A minibinder for a Saprospiraceae single-stranded DNA-binding protein

The target was a single-stranded DNA-binding protein from a Saprospiraceae bacterium, possibly just one domain of it. Proteins of this family coat exposed DNA strands during replication and repair.

Target sequence: MVNKVILIGNLGQDPEIRQFETNSVASFSLATSESYIDKAGQKQTITEWHRISVWGKAAEIVQKYLKKGSKVYVEGKLTYRKYTDTQGVERNVTEIKADNFRFLDSASSSGTSNFAPKDDEKPIDAPNFDESMDDLPF

The site lay mostly on beta strands and their adjoining loops, where aromatic side chains mingled with charged and polar ones. The 68-residue binder met it with two helices and the loop between them.

Starting binder sequence: SEIEKKIAEVEAKMAKLRAKMDKVVAEMNAKGGPSDAEYKKFMDNYWDPYMDLEMQLFKLEEELAKLQ

Predicted structure:
Amino acid sequence: MVNKVILIGNLGQDPEIRQFETNSVASFSLATSESYIDKAGQKQTITEWHRISVWGKAAEIVQKYLKKGSKVYVEGKLTYRKYTDTQGVERNVTEIKADNFRFLDSASSSGTSNFAPKDDEKPIDAPNFDESMDDLPF
Amino acid sequence: SEIEKKIAEVEAKMAKLRAKMDKVVAEMNAKGGPSDAEYKKFMDNYWDPYMDLEMQLFKLEEELAKLQ
């Protein structure tokens, strides 16, 4: 079974963070945009907003390094839950529970956070796609 | 405009929820942290509604930007 989401986008606002004694939670909204030319020849842009949640120690990293407008790479899982709003209406929540992310604003000093404890040694490669061969397997 | 008025309403609701969240987190931490039930209530009553309003806000701001 596979549940994997991969996004690159920009934060719409500073992350919201709450620190409990034994755990922390952070959330932010991530914008992704696509452009196309419509039938009238006009450029149209579709922006999708994604709700990202980050738990535990990684929430503290989010607090330190991400702000409104930050560009970030996110890997995570789609999750679904419900709550009842103040008017008694049941609401569905779709969010991406992040398990890995990279800060894309600055390659020289920004931290990169991977929840998987393996390879995370590429935080400073600024000219990634310019220099890489387009016909590489990745 | 109607969109600007709606944006202001959403921002006001978010500010109220943010203040409530700050209070609730401080209260829970003062007693050693939330129980599982208290945590779920926090998420349901404050956290999730706040994040839904934030998503609504960005959609409204995008709509406003198209009108210039």
């Amino acid at each position: 079974m596979v549940n994997k989401v991969i996004l690159i986008g920009n934060l719409g606002q500073d992350p919201e963070i709450r620190q409990f004694e034994t755990n922390s939670v952070a959330s932010f909204s991530l914008a992704t945009s696509e452009s196309y030319i419509d039938k009238a020849g006009q450029k149209q842009t579709i922006t999708e907003w994604h709700r990202i949640s980050v738990w535990g120690k990684a929430a503290e990293i989010v607090q330190k390094y991400l702000k409104k407008g930050s560009k970030v790479y996110v890997e995570g899982k789609l999750t679904y839950r419900k709550y009842t709003d103040t008017q008694g209406v049941e609401r569905n929540v779709t969010e991406i529970k992040a398990d890995n992310f990279r800060f894309l604003d600055s390659a020289s000093s920004s931290g990169t956070s991977n929840f998987a404890p393996k390879d995370d040694e590429k935080p400073i490669d600024a000219p990634n796609f310019d220099e890489s061969m387009d016909d590489l397997p990745f | 405009s109607e969109i600007e008025k709606k944006i202001a309403e959403v921002e006001a609701k978010m500010a109220k929820l943010r203040a409530k969240m700050d209070k609730v987190v401080a209260e829970m931490n003062a007693k050693g942290g939330p129980s599982d039930a208290e945590y779920k209530k926090f998420m349901d009553n404050y956290w999730d509604p706040y994040m839904d309003l934030e998503m609504q806000l960005f959609k409204l701001e995008e709509e406003l930007a198209k009108l210039q």

All structures and outcomes here were computed rather than measured, with each change in binding reflecting how a predictive model rated that mutant's interface.

1. With isoleucine in place of the binder's Trp47 and histidine in place of Glu54, predicted affinity fell sharply from that of the starting design. Both positions lay on the second helix. Trp47 had spread over the target's Glu16, Arg18, Val25, Ala26 and Ser27, while Glu54 had hydrogen-bonded to the target's Ser29. The mutant could not be placed reliably, so neither its contacts nor each replacement's share of the loss could be established.

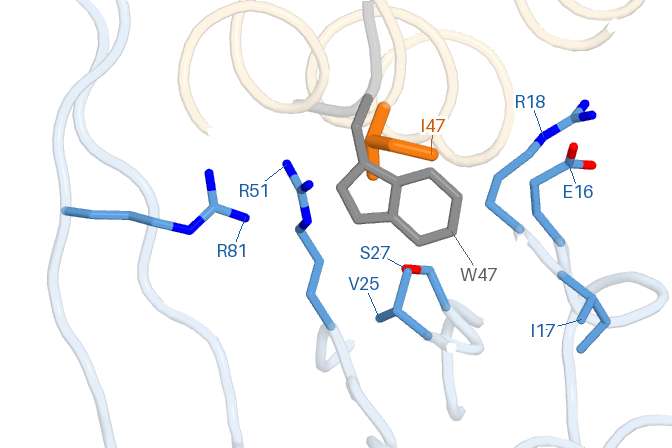
Isoleucine in place of Trp47 near the target's Glu16, Arg18 and Ser27, with the old side chain gray, the new one orange and target residues blue. The close-ups each come from a single predicted structure, whose polar contacts are dashed; the text follows the consensus of the predictions, so the two can differ.

2. Glutamate in place of Asp52, together with glycine in place of Glu54, made the modelled interaction much weaker. Asp52 had formed a salt bridge with the target's Arg51 and a hydrogen bond to its Tyr83. No trustworthy binding arrangement emerged. Glutamate keeps the charge but reaches farther, and glycine tends to loosen helices, so either could have contributed.

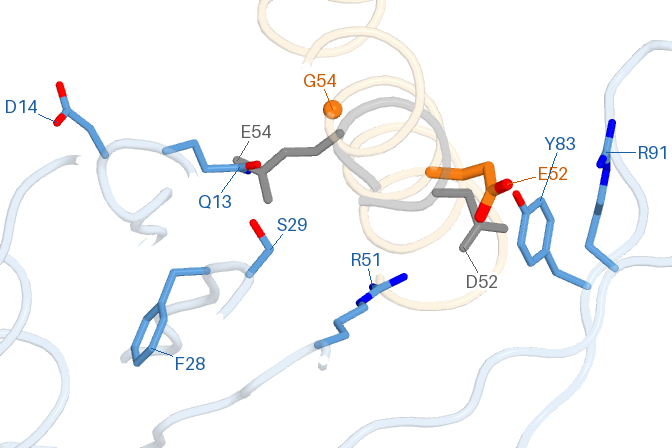
Glutamate in place of Asp52 and glycine in place of Glu54, with the target's Ser29, Arg51 and Tyr83.

3. Phenylalanine in place of the binder's Val25 and proline in place of Asp52 brought a steep fall in predicted affinity. Val25, on the first helix, had rested against the target's Arg18 and Phe20. The mutant's position on the target was uncertain. A large ring might have crowded that spot, while proline would have removed the acidic group and probably kinked the second helix.

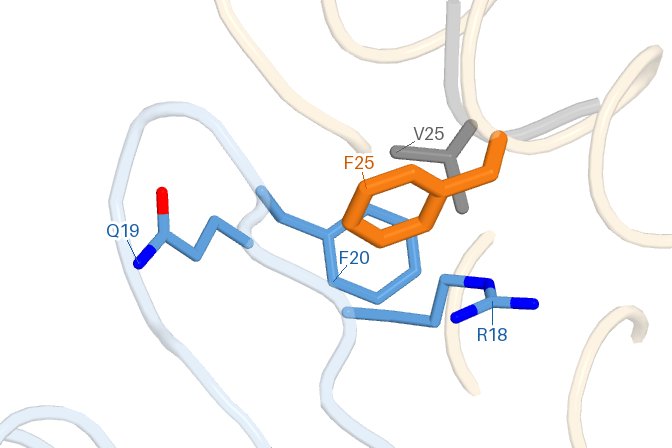
Phenylalanine in place of Val25, overlaid on the earlier design's pose, beside the target's Arg18 and Phe20.

4. This mutant had phenylalanine in place of Met21 and leucine in place of Tyr50, and its modelled interaction was far weaker. Met21, on the first helix, had touched the target's Arg18, and Tyr50, on the second, had leaned on and hydrogen-bonded to the target's Glu16. Without a dependable model of the complex, the cause stayed unclear, and the starting design was retained.

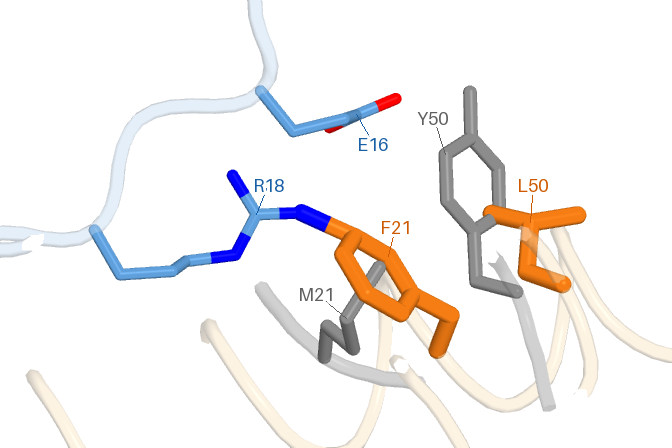
Phenylalanine in place of Met21 and leucine in place of Tyr50, with the target's Glu16 and Arg18.

5. Given phenylalanine in place of Tyr50 and lysine in place of Glu54, the binder's predicted affinity rose. Phe50 still lay against the target's Glu16, without the hydrogen bond. Lys54 gave up the old bond to the target's Ser29, but hydrogen-bonded with its Gln13 and the backbone of Asp14, and formed a salt bridge with Glu16. A positive charge plausibly suited this acidic stretch, although the two replacements were not separated. Both were carried forward in the best design so far.

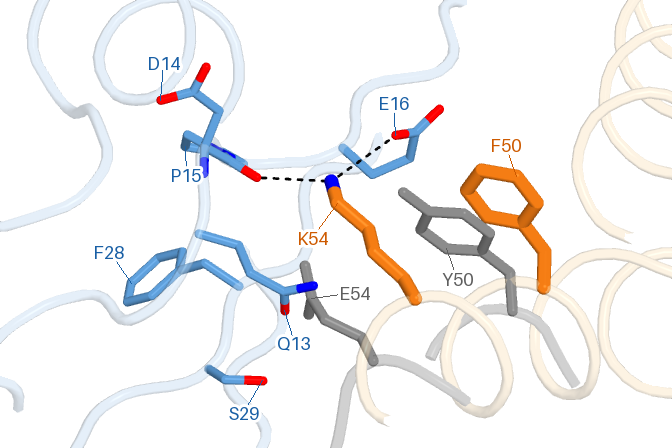
Lysine in place of Glu54 and phenylalanine in place of Tyr50, near the target's Gln13, Asp14 and Glu16.

6. Tyrosine in place of Phe42, on the second helix, weakened the modelled interaction. The ring kept its contact with the target's Phe20, and the new side chain also touched and hydrogen-bonded to the target's Arg18. However, the binder's Val25 lost touch with that arginine, and its Asp48 with the target's Val93. The added bond apparently did not repay the disturbance, and Phe42 stayed.

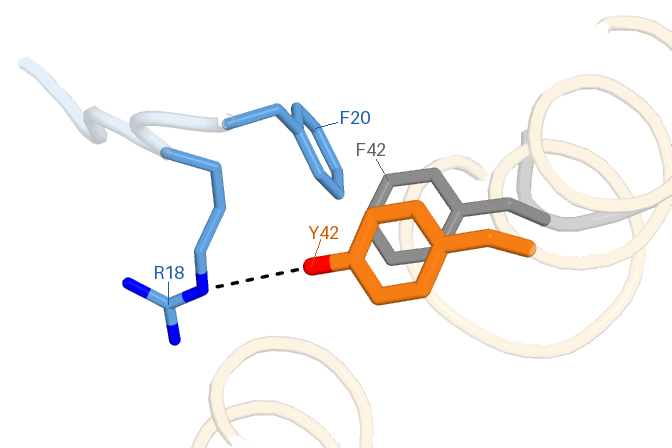
Tyrosine in place of Phe42 beside the target's Arg18 and Phe20.

7. Predicted affinity fell with lysine in place of Asn29 and tryptophan in place of Met51. On the first helix, Lys29 kept contact with the target's Phe20 but lacked asparagine's hydrogen bonds to the backbone of Gln19 and Glu21. On the second, Trp51 still met the target's Ser27 and Arg51, trading Glu16 for Phe28 and Ser29. The binder's Lys54 also lost its salt bridge, perhaps because the bulky ring shifted the helix. Neither replacement was kept.

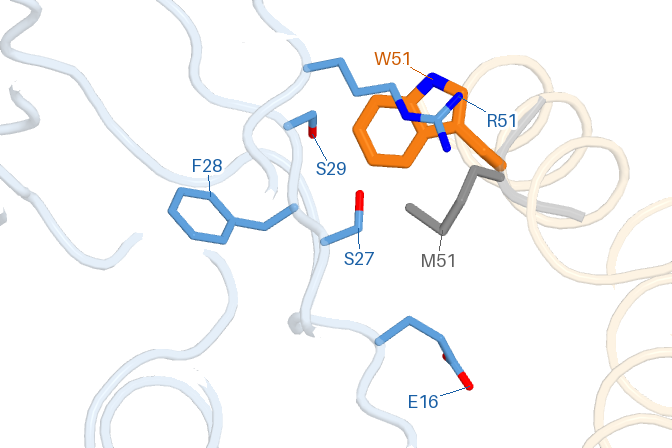
Tryptophan in place of Met51 among the target's Glu16, Ser27, Phe28, Ser29 and Arg51.

8. Methionine in place of Asp36, combined with arginine in place of Trp47, left the modelled interaction much weaker than in the best design so far. Asp36, early in the second helix, had made no consistent contact, whereas Trp47 had sat centrally. Arginine there may have been repelled by the target's nearby arginines, but the mutant had no reliable placement to support that inference.

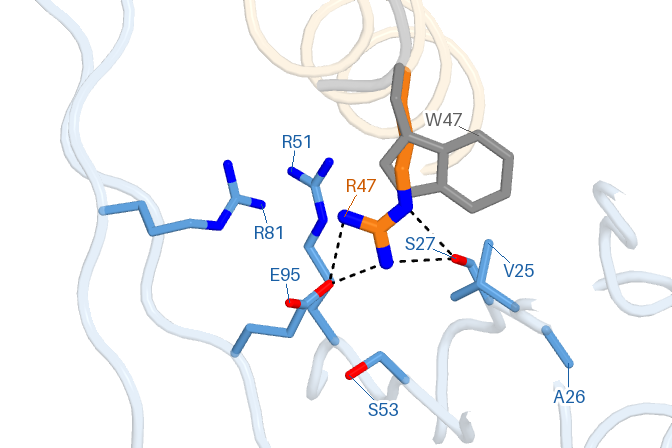
Arginine in place of Trp47, with the target's Ser27, Arg51, Arg81 and Glu95.

9. With isoleucine in place of the binder's Val25 as the only replacement, predicted affinity fell. Isoleucine touched the target's Arg18 and Phe20 just as valine had, so the contacts did not explain the result. There may simply have been little room for the extra carbon. Valine was retained.

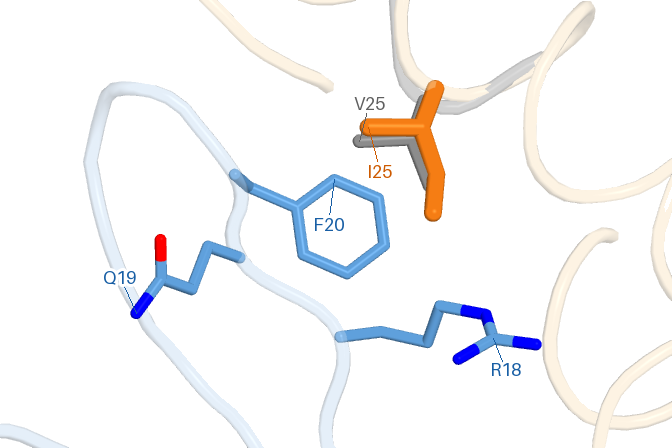
Isoleucine in place of Val25 next to the target's Arg18, Gln19 and Phe20.

10. Histidine in place of Trp47 and asparagine in place of Phe58 made the modelled interaction far stronger. His47 exchanged tryptophan's broad packing for a hydrogen bond to the target's Ser27. Farther along the second helix, Phe58 had lain against the target's Gly12, Gln13 and Trp49; Asn58 kept the Trp49 contact and hydrogen-bonded to Gln13 and Ser29. The binder's Glu61 gained a bond to Gln13 too. Smaller polar side chains seemed to match this surface, and the pair became part of the best design so far.

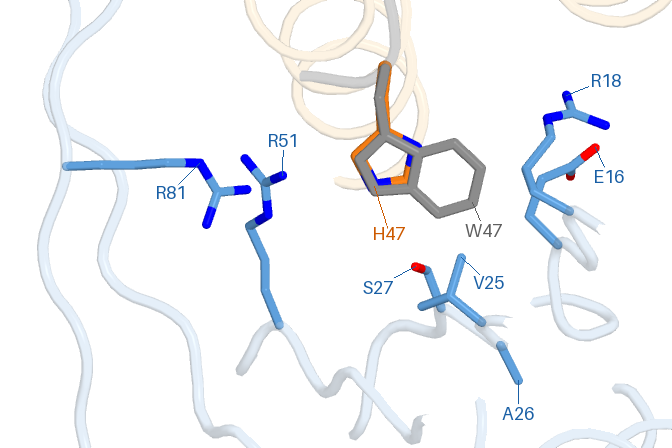
Histidine in place of Trp47 among the target's Glu16, Arg18, Val25 and Ser27.

11. Putting phenylalanine back in place of Asn58 sent predicted affinity sharply down. The ring again covered the target's Gly12, Gln13 and Trp49, but could not hydrogen-bond to Gln13 or Ser29, and the bond from the binder's Glu61 disappeared as well. Because His47 was unchanged, this mutant isolated the value of Asn58, which probably lay in satisfying those polar groups. Asparagine stayed.

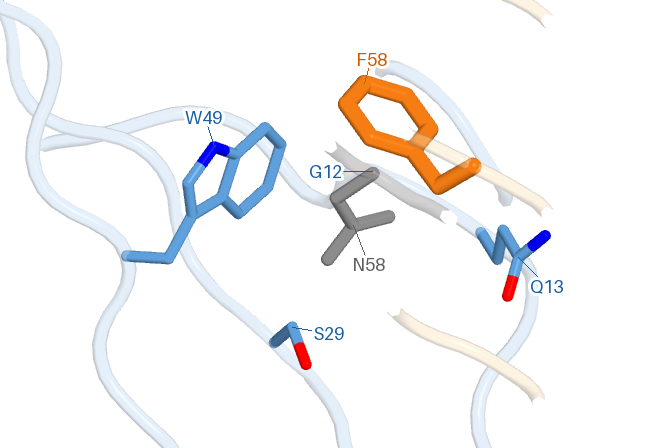
Phenylalanine in place of Asn58, with the target's Gly12, Gln13, Ser29 and Trp49.

12. The modelled interaction weakened greatly with glutamate in place of Pro34 and asparagine in place of Asp48. In the binder's loop, Glu34 touched the target's Phe20 as proline had. Asn48 still lay against the target's Tyr83, but aspartate's salt bridges with Arg51 and Arg81 gave way to a hydrogen bond to Arg51. Lost charge pairing was a plausible cause, though a more flexible loop could also have mattered.

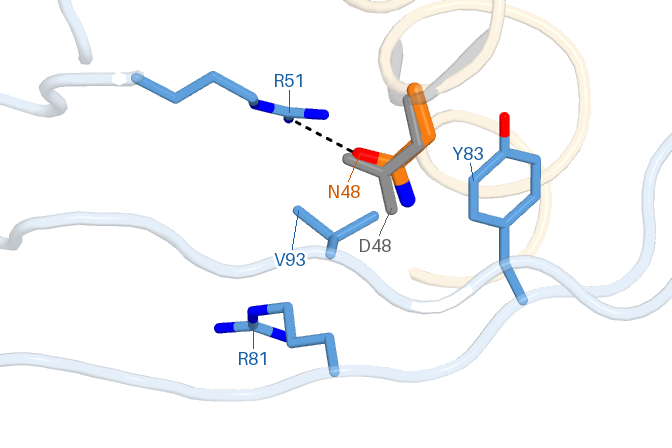
Asparagine in place of Asp48 near the target's Arg51, Arg81 and Tyr83.

13. Isoleucine in place of the binder's Val25, now with tyrosine in place of Lys40, lowered predicted affinity. Ile25 reached the target's Arg18 as well as Phe20. On the second helix, Lys40 had only grazed the target's Lys82, and Tyr40 found no lasting partner. Salt bridges from the binder's Asp22 and Asp52 were lost. The result agreed with mutant 9, leaving tyrosine's own effect unknown and the best design so far unchanged.

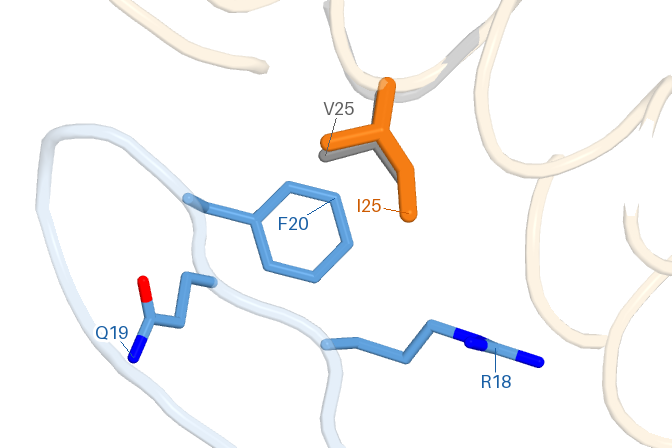
Isoleucine in place of Val25, shown with the target's Arg18 and Phe20.

14. When the second helix carried phenylalanine in place of Met55, the modelled interaction got weaker. The ring kept methionine's contacts with the target's Trp49, His50 and Arg51 and added Ser29, but the binder's Asp52 lost its salt bridge to Arg51. Flexible methionine may have filled this space with less disruption, and it was kept.

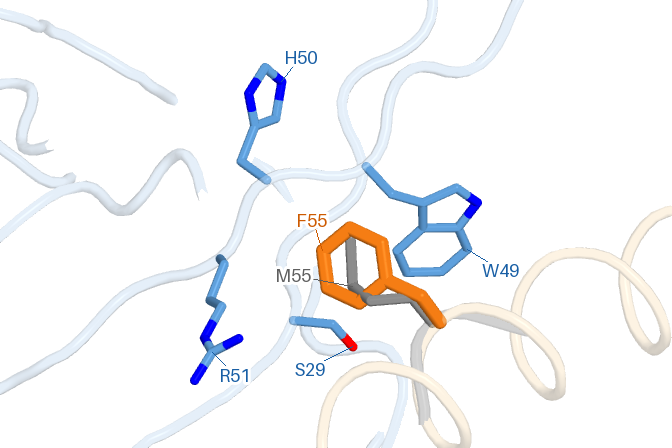
Phenylalanine in place of Met55 against the target's Ser29, Trp49, His50 and Arg51.

15. Methionine in place of Phe50 raised predicted affinity. Both side chains rested on the target's Glu16, so the local contact offered no explanation. Elsewhere, the binder's Tyr39, Met43 and Asn45 gained contacts with the target's Asn23, Val25 and Thr86, respectively, while its Asp22 lost a salt bridge and its Asn29 lost hydrogen bonds. A pliable side chain may have let the second helix settle differently. This mutant became the best design so far.

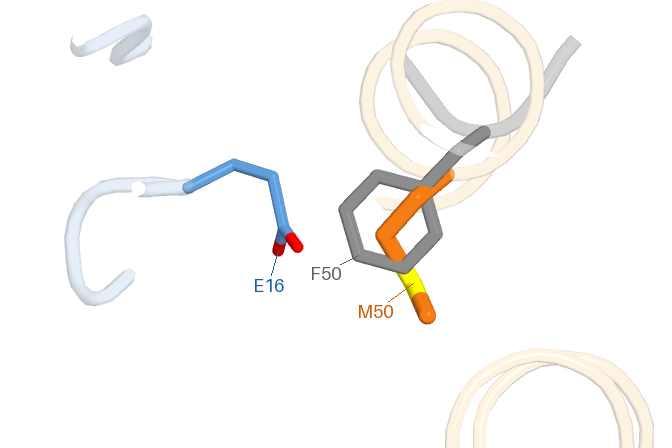
Methionine in place of Phe50 beside the target's Glu16.

16. Tyrosine in place of the loop's Pro34 produced a much weaker modelled interaction. It still touched the target's Phe20, and the binder's Glu62 gained a hydrogen bond to the target's Thr47, but the binder's Tyr39, Met43 and Met51 each lost packing. Considered alongside mutant 12, this suggested that proline helped by holding the loop's shape.

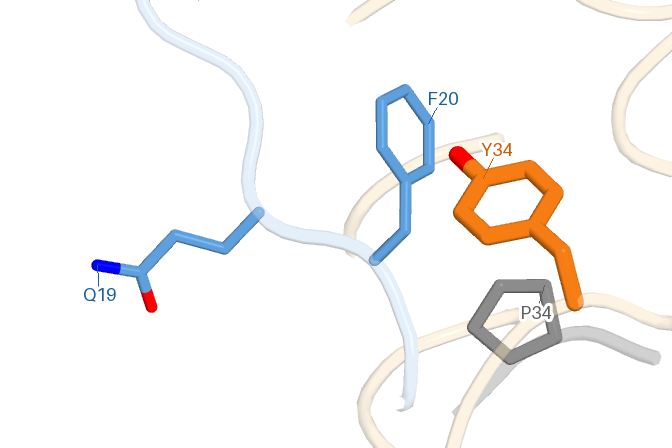
Tyrosine in place of Pro34 near the target's Gln19 and Phe20.

Mutant 15 was the best design overall, with a confidently modelled interface and a predicted affinity far above the starting design's. It differed from the start by His47, Met50, Lys54 and Asn58, all on the second helix.

Final binder sequence: SEIEKKIAEVEAKMAKLRAKMDKVVAEMNAKGGPSDAEYKKFMDNYHDPMMDLKMQLNKLEEELAKLQ

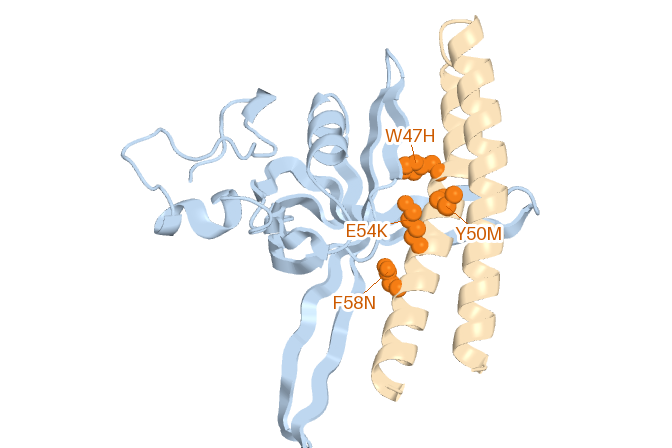
The whole final complex, with the target pale blue, the binder pale orange and side chains that differ from the start as orange spheres.

The predictions favored a binder whose second helix matched the target's polar strands. The clearest preference was for a small hydrogen-bonding side chain at binder position 58, facing the target's Gln13 and Ser29. Flexible methionine was preferred to phenylalanine at 50 and 55, and was retained at 51. Histidine at 47 near the target's Ser27, lysine at 54 near its Glu16, and aspartates at 48 and 52 facing its Arg51 also carried the interface, although these positions were only ever changed in pairs.

Around the target's Phe20, the predictions favored compact nonpolar packing, with the binder's Val25, Pro34 and Phe42 left intact. They argued against extra bulk at 25, replacing the loop proline, adding a hydroxyl at 42, and phenylalanine at 55 or 58. A new contact was no guarantee of higher predicted affinity, especially when neighboring interactions were lost along the way.